# Design review: an antibody Fv against a Nitrosomonas heavy metal transport/detoxification protein

Target sequence, possibly a single domain of the protein: MPTTIVHIKGMTCGGCVSSVKAVLEKIPGVNNVEVSLINGQAIVQHDGSREDIVFSQVIEGAGFEVVRQQLS

Starting Fv: VH: QVQLVQSGAEVKKPGASVKVSCKGSGYTFTRHPIHWVRQAPGQRLEWIGEIIVYFGLPKYNQKFKGRVTLTVDISASTAYMELSSLRSEDTAVYYCARMYRSKSRAIFDIWGQGTLVTVSS VL: DVVMTQSPLSLPVTPGEPASISCRSSQSLVDYFGDNYFNWYLQKPGQSPQLLIYGASNRASGVPDRFSGSGSGTDFTLKISRVEAEDVGVYYCMQSFDMRRTFGQGTKVEIK

The site on this heavy metal transport/detoxification protein spanned two helices, around target Val23 and Val58, the adjoining loops bearing Thr12 and Gly63, and the strand residues Lys9 and Glu65. Antibody residues are labelled heavy or light and numbered sequentially along each chain. All structures and binding effects described here were predicted by computer, and none was measured at the bench.

Each round mutated the parent, meaning the best design up to that point, and was judged against it.

## The heavy-chain loops and the target helices

Round 1 made heavy Pro33His in CDR-H1, where the proline lay against target Gly61, Ala62 and Gly63. Predicted affinity fell sharply, and the antibody could not be placed reliably. That stretch is mostly backbone and probably left little room for a larger ring.

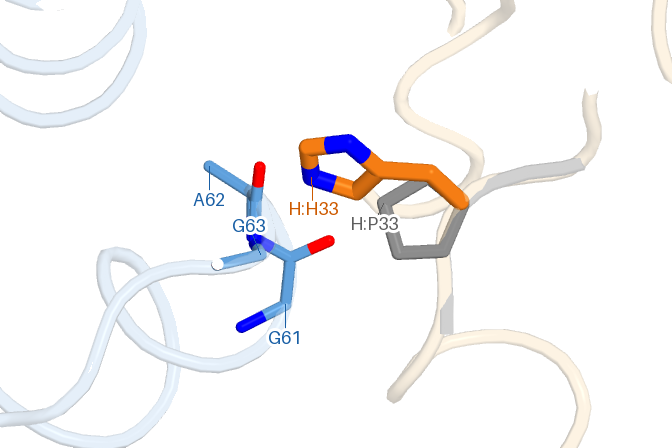
Heavy Pro33His overlaid on the parent's pose near target Gly61 to Gly63, with the old side chain gray, the new one orange and the target blue. Throughout, dashed lines are the polar contacts of just the one model drawn; the text counts only contacts that most of the models share.

Round 2 tried heavy Arg101Pro in CDR-H3. The arginine hydrogen-bonded to the backbone of target Glu60 and touched Glu60, Gly63 and Phe64. Predicted affinity held about level, and the parent stayed. Proline kept only the packing against Glu60 and Gly63, suggesting that the hydrogen bond was dispensable.

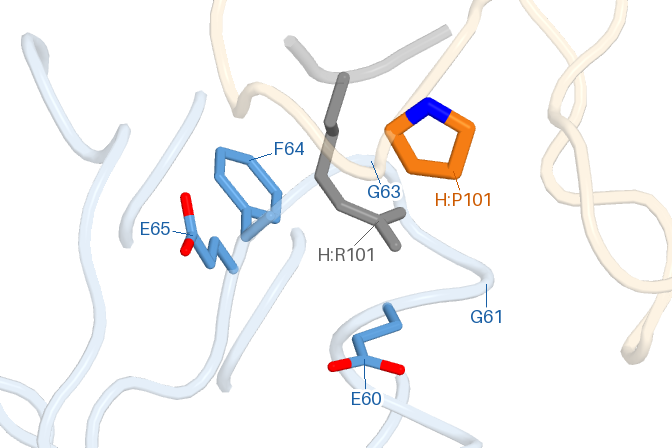
Heavy Arg101Pro beside target Glu60, Gly63 and Phe64.

Round 3 combined heavy Phe55Asp and Leu57Asp in CDR-H2. Both original residues rested on target Val23 and Lys26, and the phenylalanine also reached Val58. The modelled interface deteriorated severely, leaving no dependable pose. Burying carboxylates against valines was probably costly, even with a lysine nearby.

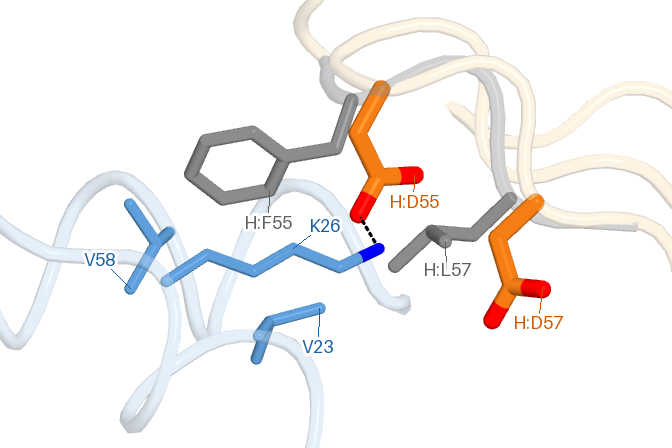
Heavy Phe55Asp and Leu57Asp with target Val23, Lys26 and Val58.

## Both chains around the target loops and strands

Round 4 paired heavy Ile52Thr with light Tyr37Ala. The isoleucine touched target Val23 and Ala62, while the tyrosine covered Gly10 and Thr12. Predicted affinity fell steeply, and the binding geometry became uncertain. Both mutations removed nonpolar surface, so either could have been responsible.

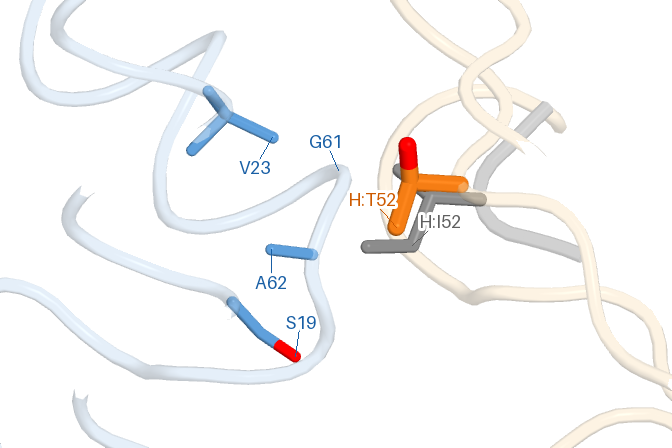
Heavy Ile52Thr near target Val23 and Ala62.

In round 5, heavy Ser104Asp replaced a serine whose backbone hydrogen-bonded to target Glu65. Predicted affinity was essentially unchanged, and the mutation was not kept. The aspartate lost that bond and only grazed target Lys9, while heavy Lys59 gained hydrogen bonds to target Ser19 and the Gly15 backbone, perhaps compensating.

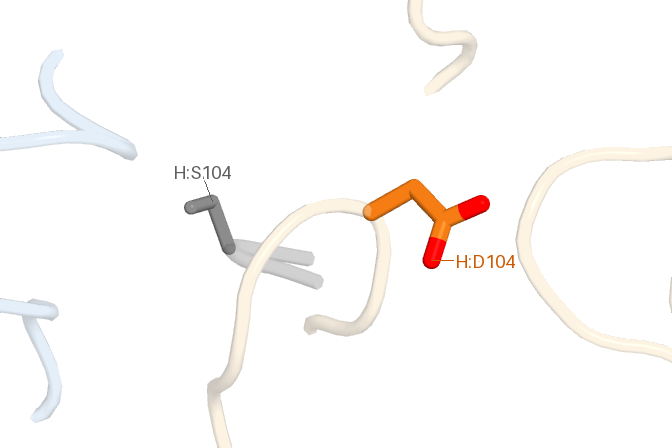
Heavy Ser104Asp, with the parent overlaid on the new pose and no target residue near enough to draw.

Round 6 made light Asp31Leu and Phe97Tyr. The aspartate formed a salt bridge with target Lys9, and the phenylalanine held Thr12 through packing and a backbone hydrogen bond. The modelled interface deteriorated greatly, with no trustworthy placement. Leucine cannot form a salt bridge, a plausible cause, although the added hydroxyl was not tested separately.

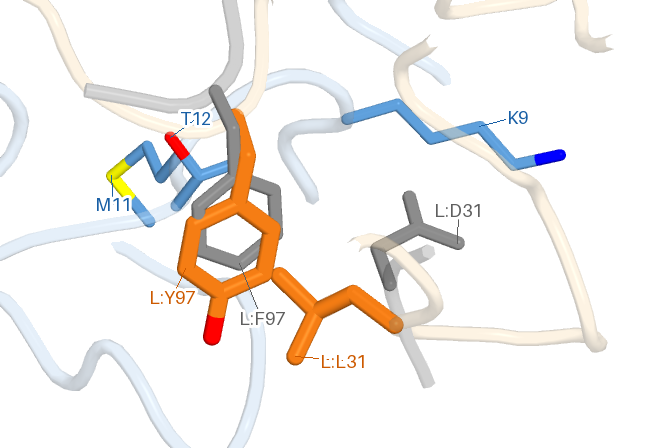
Light Asp31Leu and Phe97Tyr with target Lys9, Met11 and Thr12.

Round 7 brought together heavy Ile52Arg, at the contact with target Val23 and Ala62, and light Asp98Ile, where the aspartate only brushed target Cys13. A large fall in predicted affinity followed, and no reliable complex emerged. As in round 4, a polar residue at heavy position 52 may have suited the hydrophobic patch poorly, but neither round isolated it.

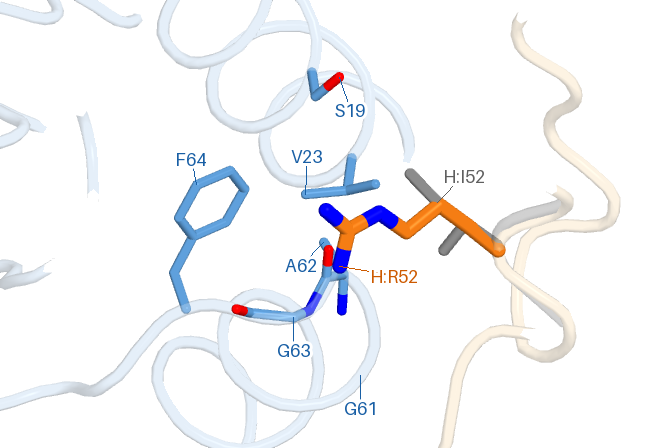
Heavy Ile52Arg overlaid on the parent's pose near target Val23, Ala62 and Phe64.

## The CDR3 loops at target Gly63 and the cysteines

Round 8 introduced heavy Met99Phe, where the methionine lay on target Gly63. Predicted affinity rose, and this variant became the parent. Phenylalanine met the same glycine, and its flat ring may have fitted the exposed backbone better. Heavy Arg101 ended up near the like-charged target Lys9, and heavy Lys59 gained the hydrogen bonds that had brought no net benefit in round 5.

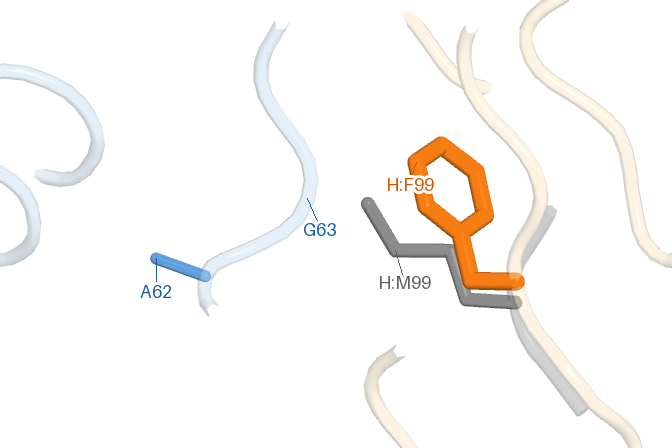
Heavy Met99Phe beside target Ala62 and Gly63.

Round 9 coupled heavy Pro33Phe with light Met99Ile. The proline sat against target Gly61 to Gly63, and the methionine against Gly15 and Cys16. The modelled interface deteriorated badly, and the pose could not be trusted. Crowding at heavy position 33 would agree with round 1, though this pair alone could not establish it.

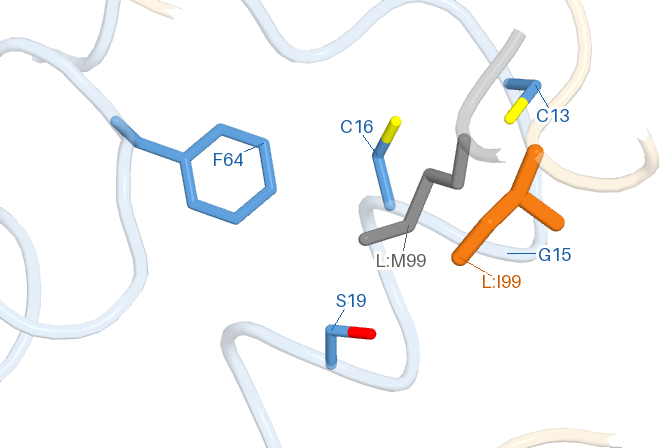
Light Met99Ile near target Cys13, Gly15 and Cys16.

Round 10 repeated light Met99Ile, now with heavy Lys103Pro, at a lysine whose backbone hydrogen-bonded to target Glu65. Predicted affinity scarcely moved, so the parent was retained. Proline touched Glu65 without that bond, and isoleucine met target Cys13 and Gly15. Heavy Lys59 traded its hydrogen bonds for bonding to target Ser18 and packing against Ser19. The isoleucine appeared tolerable, pointing to heavy Pro33Phe as the problem in round 9.

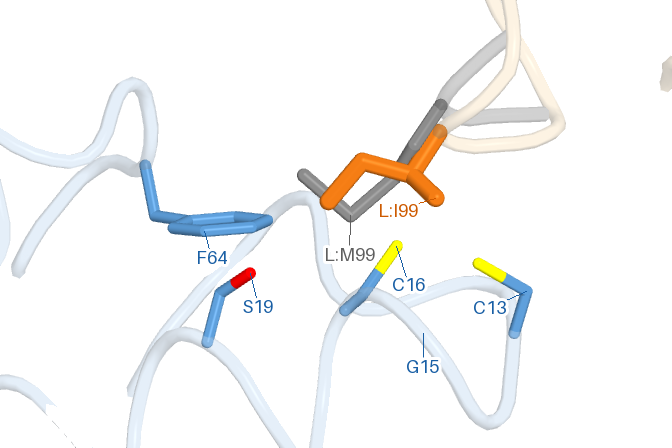
Light Met99Ile with target Cys13, Gly15, Cys16 and Ser19.

Round 11 joined light Met99Ile to heavy Ser104Thr, at a serine with no persistent target contact in this parent. The modelled interface improved, and both mutations were carried forward. Isoleucine touched target Cys13 as well as Gly15 and Cys16, threonine made no lasting contact, and heavy Lys59 shifted as in round 10. A closer fit at the cysteines or a steadier CDR-H3 could have helped, but neither mutation was tested alone.

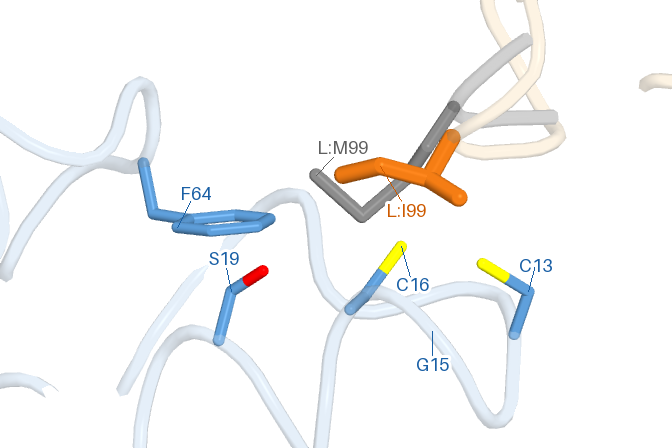
Light Met99Ile among target Cys13, Gly15, Cys16 and Phe64.

## CDR-L1 and the heavy-chain side of the site

Round 12 made light Tyr37Phe, removing the hydroxyl from the ring over target Gly10 and Thr12. Predicted affinity fell sharply. The ring kept Thr12 but lost Gly10, light Asp31 lost its salt bridge to target Lys9, and heavy Arg101 moved from Lys9 to Gly10. The hydroxyl apparently helped organize this corner of the interface.

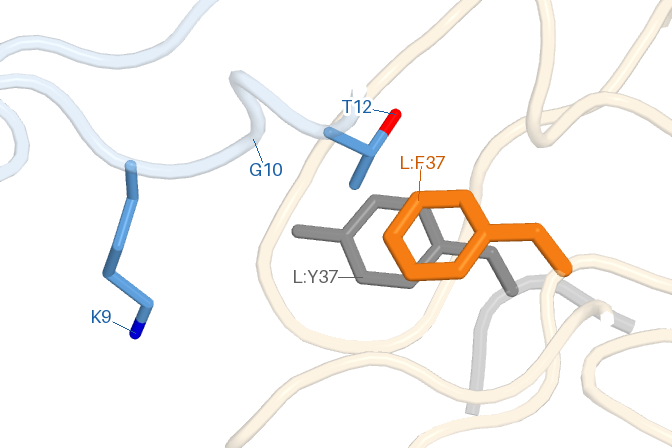
Light Tyr37Phe with target Lys9, Gly10 and Thr12.

Round 13 combined heavy Pro33Met, facing target Gly61 to Gly63, with heavy Lys59His, at the contact with target Ser18 and Ser19. The modelled interface deteriorated severely. Methionine retained only Ala62, while histidine lost the Ser18 hydrogen bond and hardly reached Ser19. Heavy Tyr54, Leu57 and Arg101 also lost contacts, suggesting that one or both mutations had displaced the heavy chain.

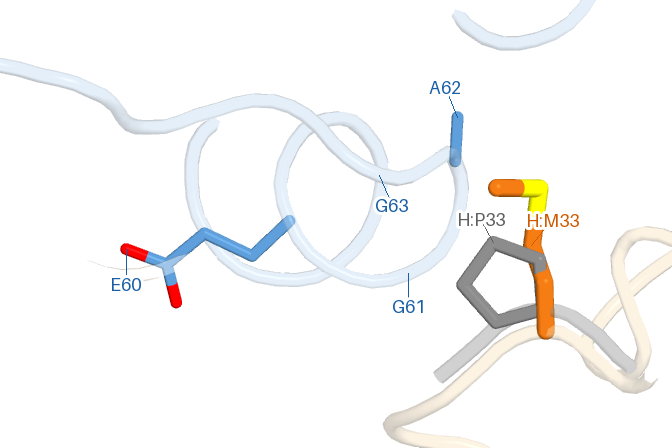
Heavy Pro33Met beside target Glu60 to Gly63.

Round 14 tested heavy Phe99Asn with light Tyr32Arg. The phenylalanine covered target Gly63, whereas the tyrosine had no stable target partner. Predicted affinity fell a long way, and no convincing pose remained. Losing the ring over Gly63 could explain this, as could adding positive charge to the loop that faced target Lys9.

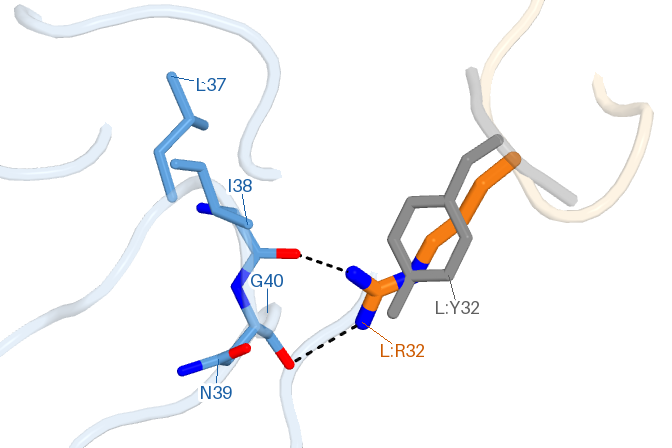
Light Tyr32Arg with target Leu37, Ile38, Asn39 and Gly40.

Round 15 made heavy Tyr54Ile and light Phe33Asp. The tyrosine leaned on target Val58, and the phenylalanine just skimmed Lys9. Predicted affinity rose, and the pair entered the parent. Isoleucine made only faint contact with Val58, but aspartate formed a salt bridge with Lys9, alongside light Asp31 and Asp35. That charge pairing was a plausible reason, although the mutations were not separated.

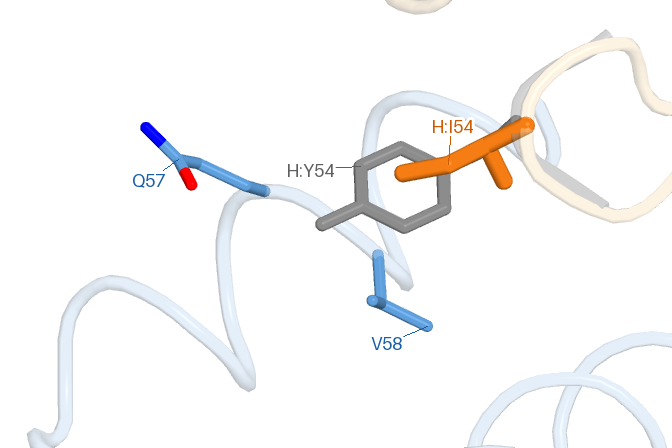
Heavy Tyr54Ile near target Gln57 and Val58.

In round 16, heavy Phe55Glu replaced the ring lying across target Val23, Lys26 and Val58. The modelled interface deteriorated, and the parent stood. Glutamate still touched Val23 and Lys26, but formed no salt bridge and lost Val58. Heavy Leu57 lost target Val23, while heavy Ile54 picked up target Gln57 and Gly61. Together with round 3, this suggested that the patch favored a hydrophobic residue over an acid.

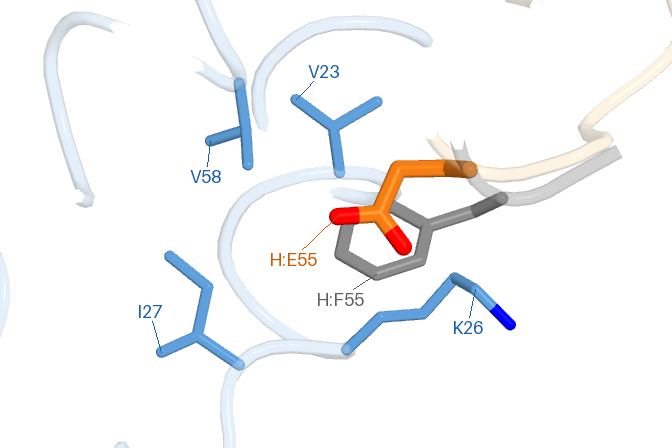
Heavy Phe55Glu with target Val23, Lys26, Ile27 and Val58.

## The whole interface

The best design came from round 15, with a confidently modelled interface and predicted affinity far above the start. It carried heavy Tyr54Ile, Met99Phe and Ser104Thr, plus light Phe33Asp and Met99Ile.

Final Fv: VH: QVQLVQSGAEVKKPGASVKVSCKGSGYTFTRHPIHWVRQAPGQRLEWIGEIIVIFGLPKYNQKFKGRVTLTVDISASTAYMELSSLRSEDTAVYYCARFYRSKTRAIFDIWGQGTLVTVSS VL: DVVMTQSPLSLPVTPGEPASISCRSSQSLVDYDGDNYFNWYLQKPGQSPQLLIYGASNRASGVPDRFSGSGSGTDFTLKISRVEAEDVGVYYCMQSFDIRRTFGQGTKVEIK

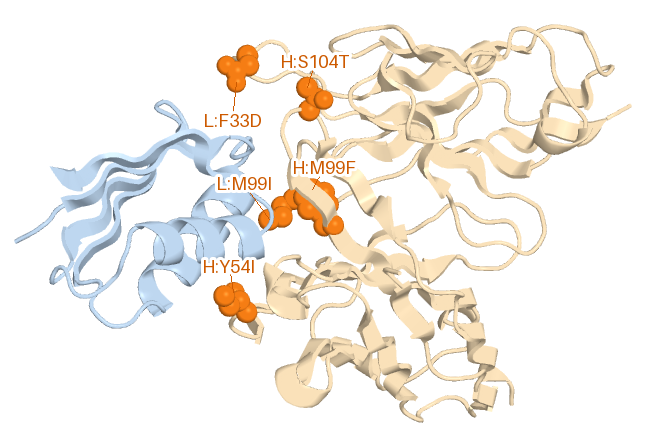
The final complex, with the target pale blue, the antibody pale orange and side chains that differ from the start as orange spheres.

On the heavy chain, the predictions favored compact Pro33 and aromatic Phe99 against the target's Gly61 to Gly63 stretch, and hydrophobic Ile52, Phe55 and Leu57 around target Val23. Heavy Lys59 supplied a polar contact to target Ser18, while heavy positions 101, 103 and 104 appeared more forgiving.

On the light chain, they favored aspartates at 31, 33 and 35 around target Lys9. Light Tyr37, with its hydroxyl, and light Phe97 covered target Thr12, and a nonpolar residue at light 99 suited target Cys13 and Gly15.

The predictions argued most directly against bulk at heavy 33, an acid at heavy 55 and loss of the light Tyr37 hydroxyl. Polar residues at heavy 52 or 99 and removal of light Asp31 also looked risky, though that evidence came only from paired mutations.